# Nanobody variants against a putative addiction module antidote protein

The target was a putative addiction module antidote protein from unclassified Candidatus Dependentiae.

Target sequence: MKRSQAFNDLLVESLKDPQEAIAYLNAVLEDCKDGGQESQAVLLFAFKNVIEAQGGITQLAKKSGLGRESLYKTLSHKGNPKLSTLTTLINAMGFDLKICIPSKR

Starting nanobody, numbered sequentially along the chain: EVQLVESGGGQVETGGSLRLSCQASGSTSSIRYMAWFRQRPGKEREFVATIRLYDDAITYGSSVKGRFTISRDNAKSTVYLQMNSLKPEDTAVYYCYAFSFLSESWGQGTQVTVSS

Structure prediction before any mutation:
């Protein structure tokens, strides 16, 4: 299914709000329940979308101390970040990791 | 998936008013924004108004600001577009739109015709 320009515009605008960015990432995580490589790529792309809404990868690299080129590779569809890298990224975006019981759908 | 059904279109004279309704069904808890777009004859679909559901933040297109009002029913998954001071250039097919982070839905459209 192709995404319209309206979809792209609203996604970019919504992710500027931290509440919506969190809701977006959680929606992606629920959709990626199986943990496979396709699900990982979708999750990394979602992180990239949030990072772009927060000022882009260059700004995140400065906040996190990670290399800009390393971040591009990490967030690519073939990226496989270590847990420490993922934790650093999430904290640099201003978020914390929490474990919760799944909601009914 | 979300299904959208518009209603309330029709013909009205310049200066008149119409109220459009859009009822959403299906996976409506996933919806983050509801919006109205329109397509005027020979033109591309254009933004009219949007409401963000978590806090009711509203944005209008410049050509309709002050004349159109978007609203929603708290008890129903329904969004409205109150169109006042209608002009011939408002003649278009009006589409309801729902955005859900991972998906989007369009209604089939309802025709609004504003006569001179």
């Amino acid at each position: 299914m192709k995404r319209s320009q309206a979809f792209n515009d609203l996604l970019v605008e919504s992710l500027k709000d931290p509440q919506e960015a969190i809701a977006y990432l959680n929606a992606v995580l629920e959709d990626c329940k199986d943990g496979g490589q396709e699900s990982q790529a979708v999750l990394l792309f979602a992180f990239k979308n949030v990072i772009e809404a927060q000022g882009g990868i260059t700004q995140l690299a400065k906040k996190s101390g990670l290399g800009r080129e390393s971040l591009y590779k990490t967030l690519s569809h073939k990226g496989n970040p270590k847990l420490s890298t993922l934790t650093t990224l999430i904290n640099a975006m201003g978020f914390d990791l929490k474990i919760c019981i799944p909601s009914k759908r | 998936e979300v299904q959208l059904v518009e209603s309330g279109g029709g013909q009205v004279e310049t200066g008149g008013s119409l109220r459009l309704s859009c009822q959403a069904s299906g996976s409506t808890s996933s919806i983050r924004y509801m919006a109205w777009f329109r397509q005027r004859p020979g033109k591309e679909r254009e933004f009219v108004a949007t409401i963000r559901l978590y806090d009711d933040a509203i944005t209008y297109g410049s050509s309709v600001k002050g004349r159109f009002t978007i609203s929603r029913d708290n008890a129903k998954s329904t969004v409205y577009l109150q169109m006042n001071s209608l002009k011939p250039e408002d003649t278009a097919v009006y589409y309801c739109y729902a955005f859900s982070f991972l998906s989007e839905s369009w209604g089939q459209g309802t025709q609004v015709t504003v006569s001179s």

All structures and binding effects here are model predictions, and experiments might show otherwise.

## Variant 1: R to K at position 32, F to P at 99, F to Y at 101, E to G at 104

These four swaps ranked far worse than the starting design, which remained the reference. The nanobody docked differently. In CDR1, R32 had formed a salt bridge with the target's E20, whereas K32 paired with D31. In CDR3, F99 had covered the target's F7, L10 and L11, but proline reached only F7. Y101 left E20, A23 and Y24 for V28, D31 and V42, and G104 lost the glutamate's hydrogen bonds to the target's S4. With so much displaced, no single swap could be blamed.

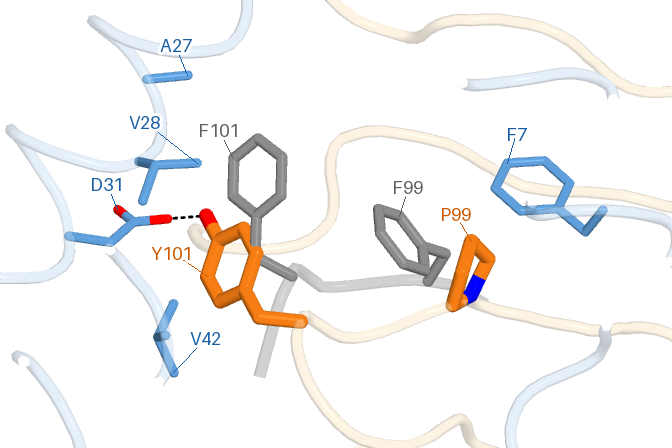
F to Y at 101 and F to P at 99 near target F7, V28, D31 and V42, with the old binder laid onto the new pose; old side chains are gray, new ones orange and target residues blue. Here and below, any dashes link polar atoms that lie close in one sampled model; the discussion ignores those that don't recur across predictions.

## Variant 2: Y to K at position 97

Predicted affinity was much lower with this CDR3 swap, and no reliable pose emerged. The binder's Y97 had rested against the target's helical A6 and L10 while hydrogen bonding to the backbone of F7. Lysine probably failed because it put a flexible, charged chain where a flat ring had covered nonpolar surface.

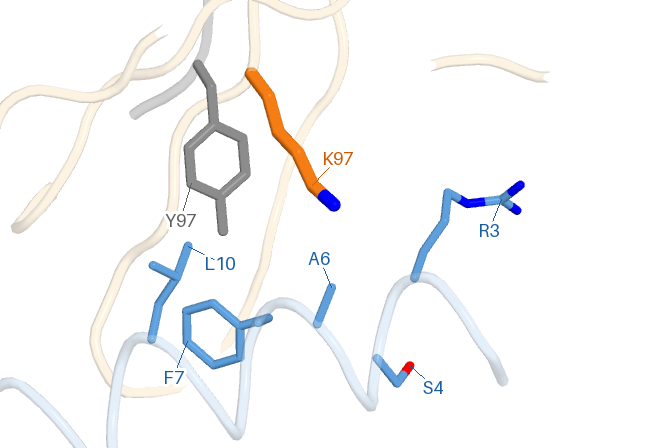
Y to K at 97, with target A6, F7 and L10.

## Variant 3: R to S at position 52, Y to M at 97, F to V at 101, S to G at 103

The combination ranked far below the reference and could not be placed with confidence. It removed the CDR2 salt bridge from R52 to the target's D17, along with the rings of Y97 and F101, both of which had lain against target helices. The binder's S103 had only grazed the target, so the other three losses were the likelier causes.

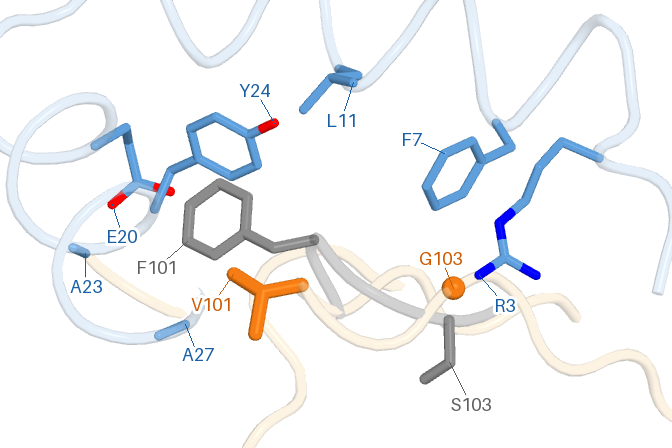
F to V at 101 and S to G at 103, laid onto the earlier pose near target R3, F7, A23 and Y24.

## Variant 4: T to E at position 50, Y to F at 54, F to M at 99, L to E at 102

Predicted affinity fell steeply, leaving no dependable pose. The binder's T50 had been at the edge of the target's L10, and L102 had touched A27, V28 and D31. Glutamates there would bring charge to largely nonpolar surface and, at 102, close to another acid. F54 also lacked the hydroxyl that had bonded to the target's D17, and M99 gave up the ring over F7, L10 and L11. Any of these could have contributed.

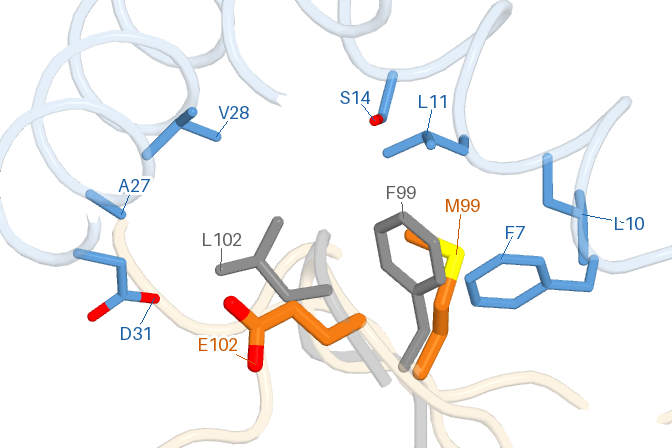
L to E at 102 and F to M at 99, with target F7, L10, L11, A27, V28 and D31.

## Variant 5: S to R at position 100

This CDR3 swap ranked about level with the reference and was not kept. Serine had made no lasting contact, and arginine only brushed the target's F7. The position apparently lay far enough from the interface to accept a long, charged side chain without gain or cost.

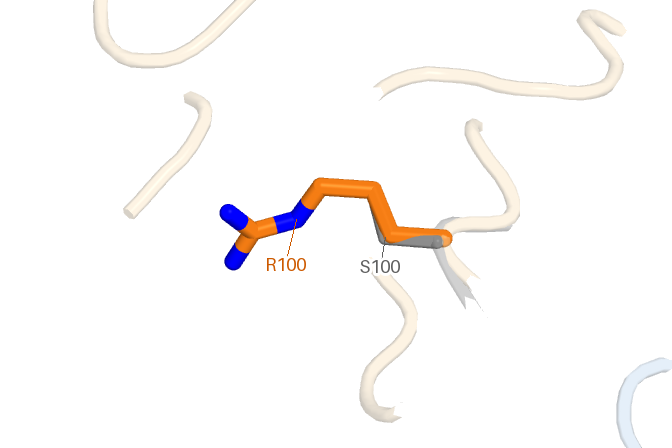
S to R at 100, with no target residue near enough to be drawn.

## Variant 6: F to I at position 101

With isoleucine here, predicted affinity was far lower and the pose became uncertain. The binder's F101 had lain across the target's E20, A23 and Y24. Isoleucine is also hydrophobic, but it is shorter and branches next to the backbone, so shape probably mattered as well as greasiness.

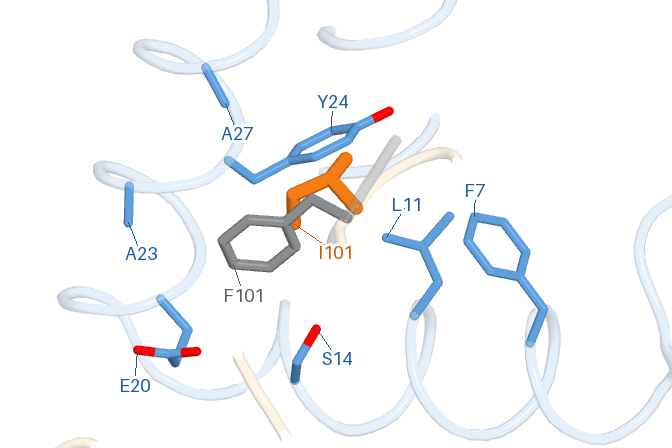
F to I at 101, laid onto the earlier pose beside target E20, A23 and Y24.

## Variant 7: R to N at position 32, Y to F at 54, F to W at 99, S to R at 103

This set ranked much worse, with no trustworthy placement on the target. N32 could not replace arginine's salt bridge to the target's E20, and F54 could not hydrogen bond to D17. Tryptophan may have been too bulky for the site of F99 against the target's F7, L10 and L11, while R103 added positive charge near R3. These effects could not be separated.

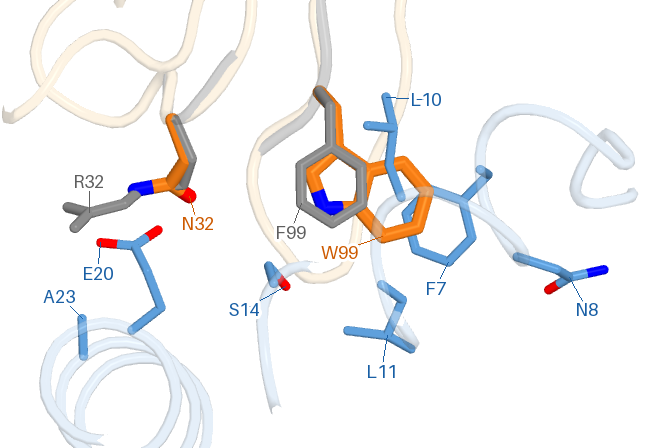
F to W at 99 and R to N at 32, laid onto the earlier pose near target F7, L10, L11 and E20.

## Variant 8: Y to H at position 33, Y to N at 54, F to L at 101, L to I at 102

Predicted affinity was essentially unchanged, so the reference stayed. In CDR1, Y33 had touched the target's L10 and S14, and H33 kept only L10. N54 lost the tyrosine's hold on D17, Q19 and E20. L101 retained A23 and Y24, while I102 kept the backbone hydrogen bond to R3 and settled against Y24 and A27. The binder's R52 also lost its salt bridge to D17, and framework W106 came away from the target's A6.

The contacts did not explain why so many losses cost so little, although the binder's Y97 and F99 were both left in place.

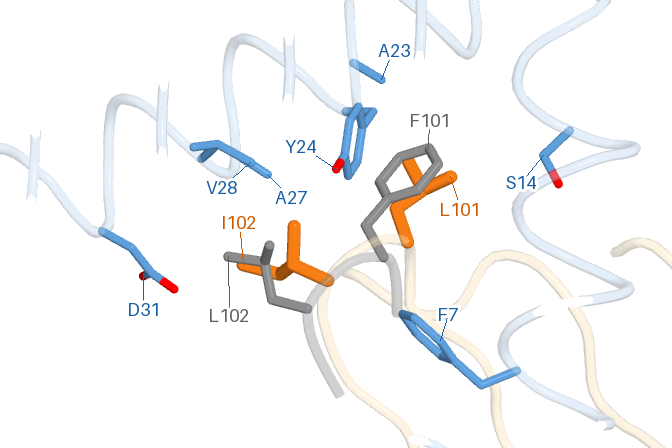
L to I at 102 and F to L at 101, with target A23, Y24, A27 and V28.

## Variant 9: Y to R at position 33, Y to R at 97, S to M at 103, E to K at 104

The variant ranked far worse and gave no credible pose. Arginines replaced both tyrosines that had touched the target's L10. The binder's E104 had hydrogen bonded to the side chain and backbone of the target's S4, and lysine reversed its charge near the basic K2 and R3. M103 changed only a marginal contact. Given variant 2, the charge at 97 might have been enough by itself.

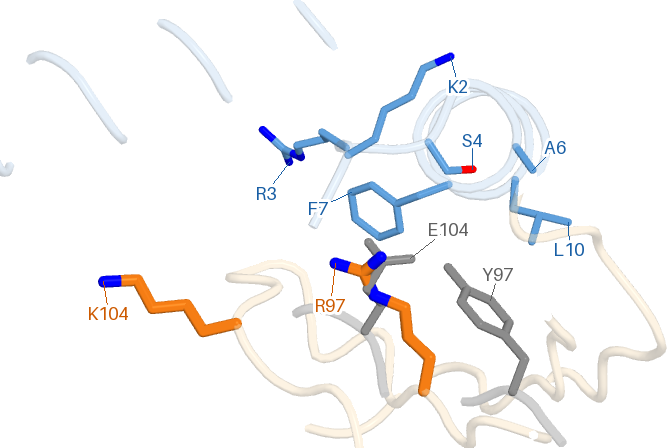
Y to R at 97 and E to K at 104, with target R3, S4, A6, F7 and L10.

## Variant 10: F to L at position 101

Leucine alone made no real difference to predicted affinity and was not adopted. It kept the target's A23 and Y24 but let go of E20, and the binder's neighboring L102 gained Y24 while losing D31. Farther off, the binder's Y33 lost the target's S14, and R52 lost its salt bridge to D17. Leucine branches farther from the backbone than isoleucine, which may be why it was accommodated in this setting.

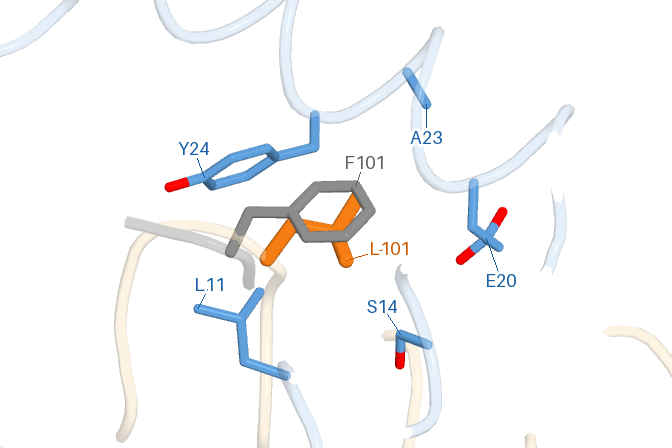
F to L at 101, with target E20, A23 and Y24.

## Variant 11: Y to V at position 97, F to S at 99, L to Y at 102, S to L at 103

These CDR3 swaps gave a far lower predicted affinity and an unresolved pose. V97 and S99 removed both rings from the target's A6, F7, L10 and L11 patch, which was the most plausible cause. Any effect of tyrosine at the site facing the target's A27 and V28, or of leucine at the peripheral 103, was hidden.

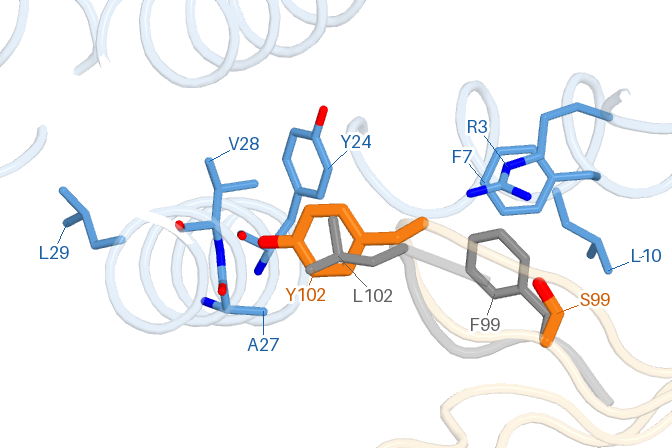
L to Y at 102 and F to S at 99, laid onto the earlier pose near target F7, L10, A27 and V28.

## Variant 12: R to S at position 32, R to W at 52, Y to N at 54, L to M at 102

Against the reference this ranked much worse, and no pose could be trusted. The binder lost both arginines that had paired with the target's E20 and D17. N54 had been tolerated in variant 8, and M102 still offered a nonpolar chain for the target's A27 and V28. Suspicion therefore fell on the lost charges or the bulk of W52, though neither was isolated.

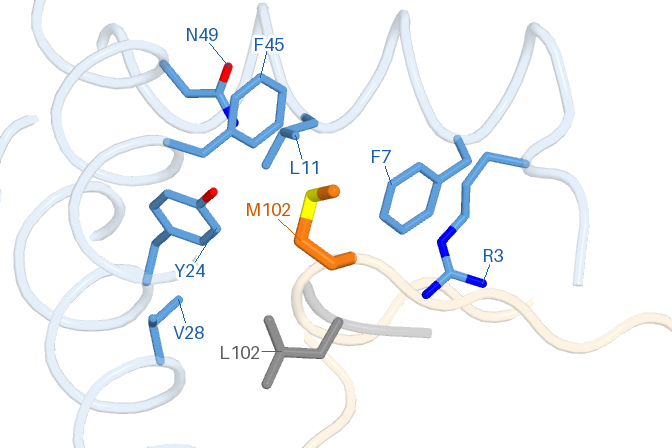
L to M at 102, laid onto the earlier pose near target R3, F7, Y24 and V28.

## Variant 13: Y to K at position 33

Predicted affinity was higher with this CDR1 swap, and the variant became the reference. Tyrosine had leaned against the target's L10 and S14, whereas lysine made a hydrogen bond to S14. That polar contact probably helped, as might a positive charge near the target's acidic E13 and E20, although K33 formed no salt bridge. The gain came despite the binder's D55 moving close to the like-charged D17 of the target.

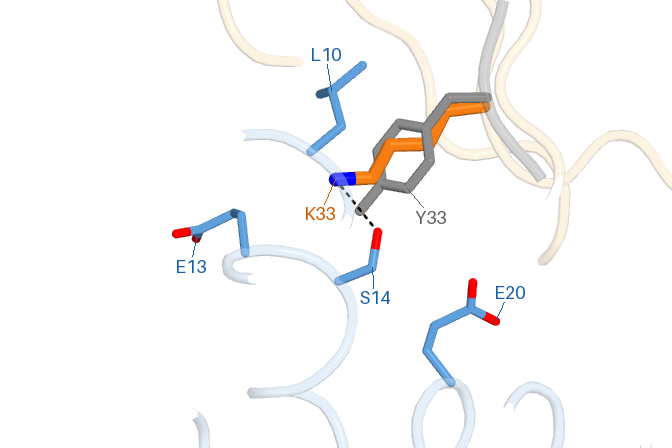
Y to K at 33, with target L10, E13, S14 and E20.

## Variant 14: L to S at position 53, Y to R at 54, S to A at 100, L to F at 102

This variant ranked better than the K33 reference and replaced it, carrying all four swaps forward. In CDR2, Y54 had hydrogen bonded to the target's D17 and touched Q19 and E20. R54 formed salt bridges to both acids and a hydrogen bond to Q19, and the binder's D55 no longer crowded D17.

In CDR3, L102 had been touching the target's A27 and D31. F102 spread over Y24, A27 and V28 and preserved the backbone bond to R3, while the adjacent F101 lost E20. Positions 53 and 100 made little or no contact before or after. Better charge pairing at 54 and broader nonpolar cover at 102 were the likely reasons, but neither swap was tested alone.

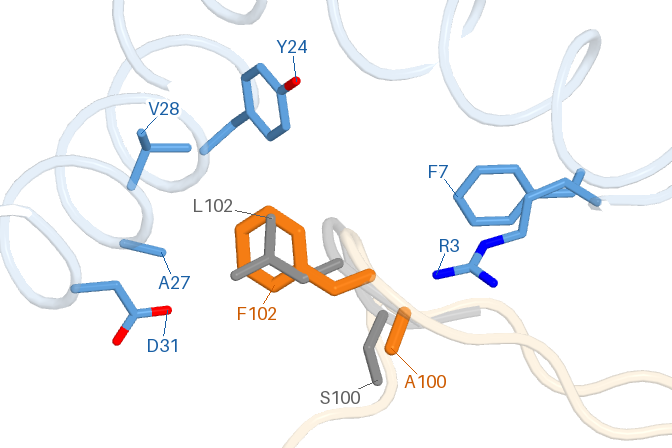
L to F at 102 and S to A at 100, with target R3, F7, Y24, A27 and V28.

## Variant 15: K to R at position 33, R to W at 52, R to E at 54, F to R at 101

Predicted affinity was far below that of the new reference, and the pose was lost to uncertainty. W52 and E54 removed the CDR2 salt bridges, with the glutamate bringing like charge toward the target's D17 and E20. R101 put a charge where a ring had met A23 and Y24. Those changes obscured whether R33 could have replaced lysine at the target's S14.

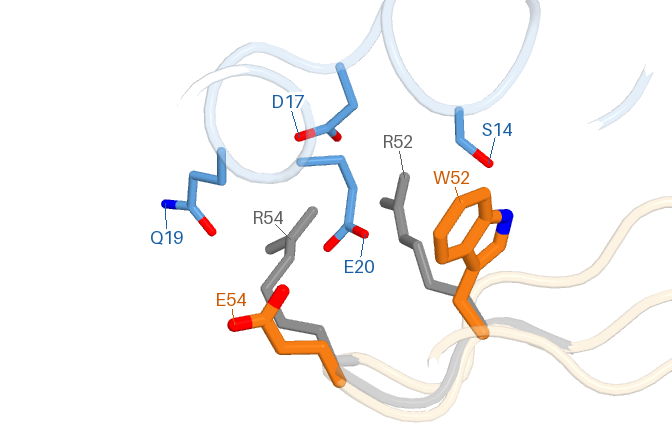
R to W at 52 and R to E at 54, laid onto the earlier pose near target D17, Q19 and E20.

## Variant 16: Y to R at position 97

Arginine here ranked far worse, without a convincing pose. The tyrosine had still been covering the target's A6 and L10 and bonding to the F7 backbone. Arginine has a flat, hydrogen-bonding tip, but like lysine it presumably suited this nonpolar site poorly.

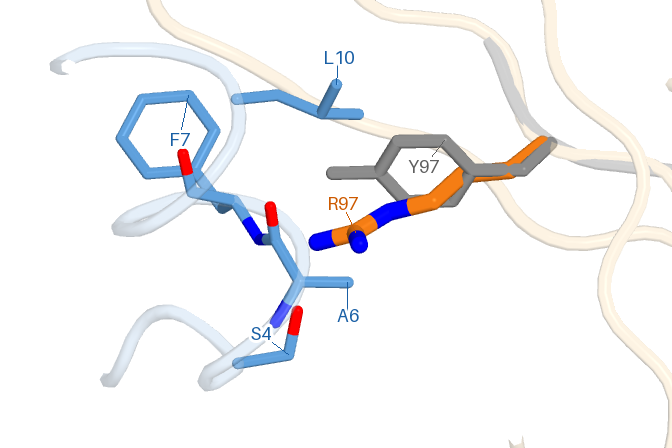
Y to R at 97, laid onto the earlier pose beside target A6, F7 and L10.

## Variant 17: F to L at position 101

On the current reference, this swap lowered predicted affinity sharply. F101 had touched the target's A23 and Y24, but leucine held only Y24, and the binder's Y97 lost its contact with A6. The same swap had been neutral in variant 10, so its effect depended on the surrounding sequence. Perhaps the larger F102 next door left the loop less able to compensate.

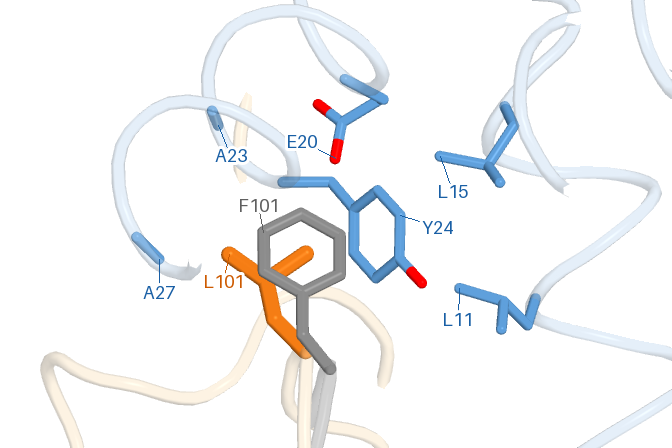
F to L at 101, with target A23, Y24 and A27.

## Variant 18: K to H at position 33

Histidine ranked about the same as lysine, and the reference kept K33. H33 preserved the hydrogen bond to the target's S14 and added contact with L10. Since histidine is mostly uncharged, this suggested that the hydrogen bond mattered more than a full positive charge.

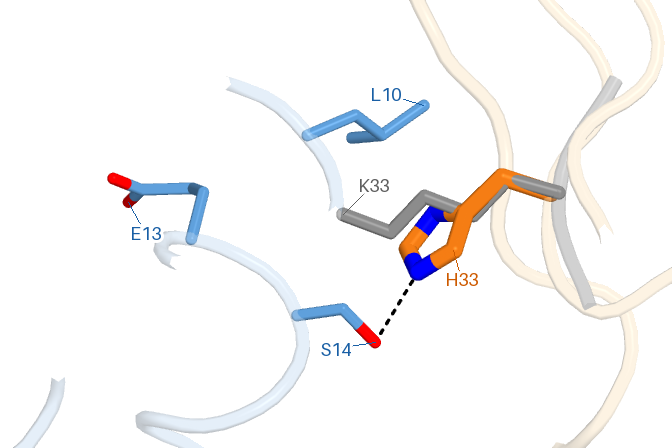
K to H at 33, with target L10, E13 and S14.

## The final design

Variant 14 was the best overall, with K33, S53, R54, A100 and F102. It ranked far better than the start, and its interface was predicted with confidence.

Final sequence: EVQLVESGGGQVETGGSLRLSCQASGSTSSIRKMAWFRQRPGKEREFVATIRSRDDAITYGSSVKGRFTISRDNAKSTVYLQMNSLKPEDTAVYYCYAFAFFSESWGQGTQVTVSS

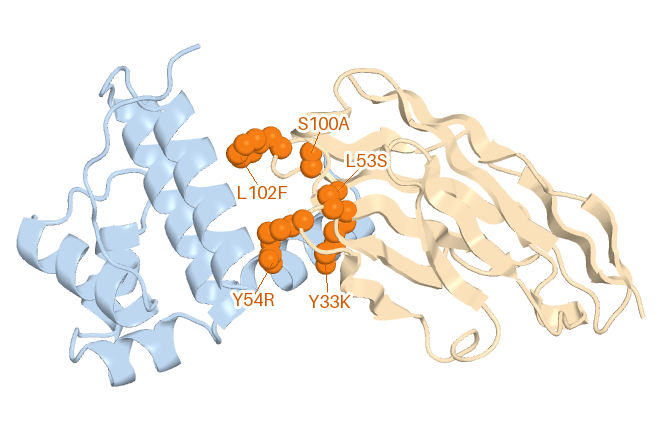
The final complex, with the target pale blue, the binder pale orange and the side chains that differ from the start as orange spheres.

## What this target wants from a binder

The predictions favored aromatic CDR3 side chains against the target's nonpolar helical surfaces. The binder's Y97 and F99 covered A6, F7, L10 and L11, with framework F37 and W106 also meeting A6. The binder's F101 and F102 covered A23, Y24, A27 and V28. The evidence was firmest at 97 and 101, where single swaps were costly.

At the target's acidic D17 and E20, the predictions favored arginines at binder positions 32, 52 and 54, although these were only ever varied in combinations. Position 33 did best with lysine or histidine hydrogen bonding to the target's S14. The binder's E104 and the backbone at 102 held the target's S4 and R3, while positions 53 and 100 contributed little contact.

The predictions argued against a positive charge at 97, isoleucine at 101, and leucine at 101 in the final background. Less directly, they discouraged replacing F99 or E104, removing the arginines, and placing acids opposite the target's own acids or its nonpolar patches.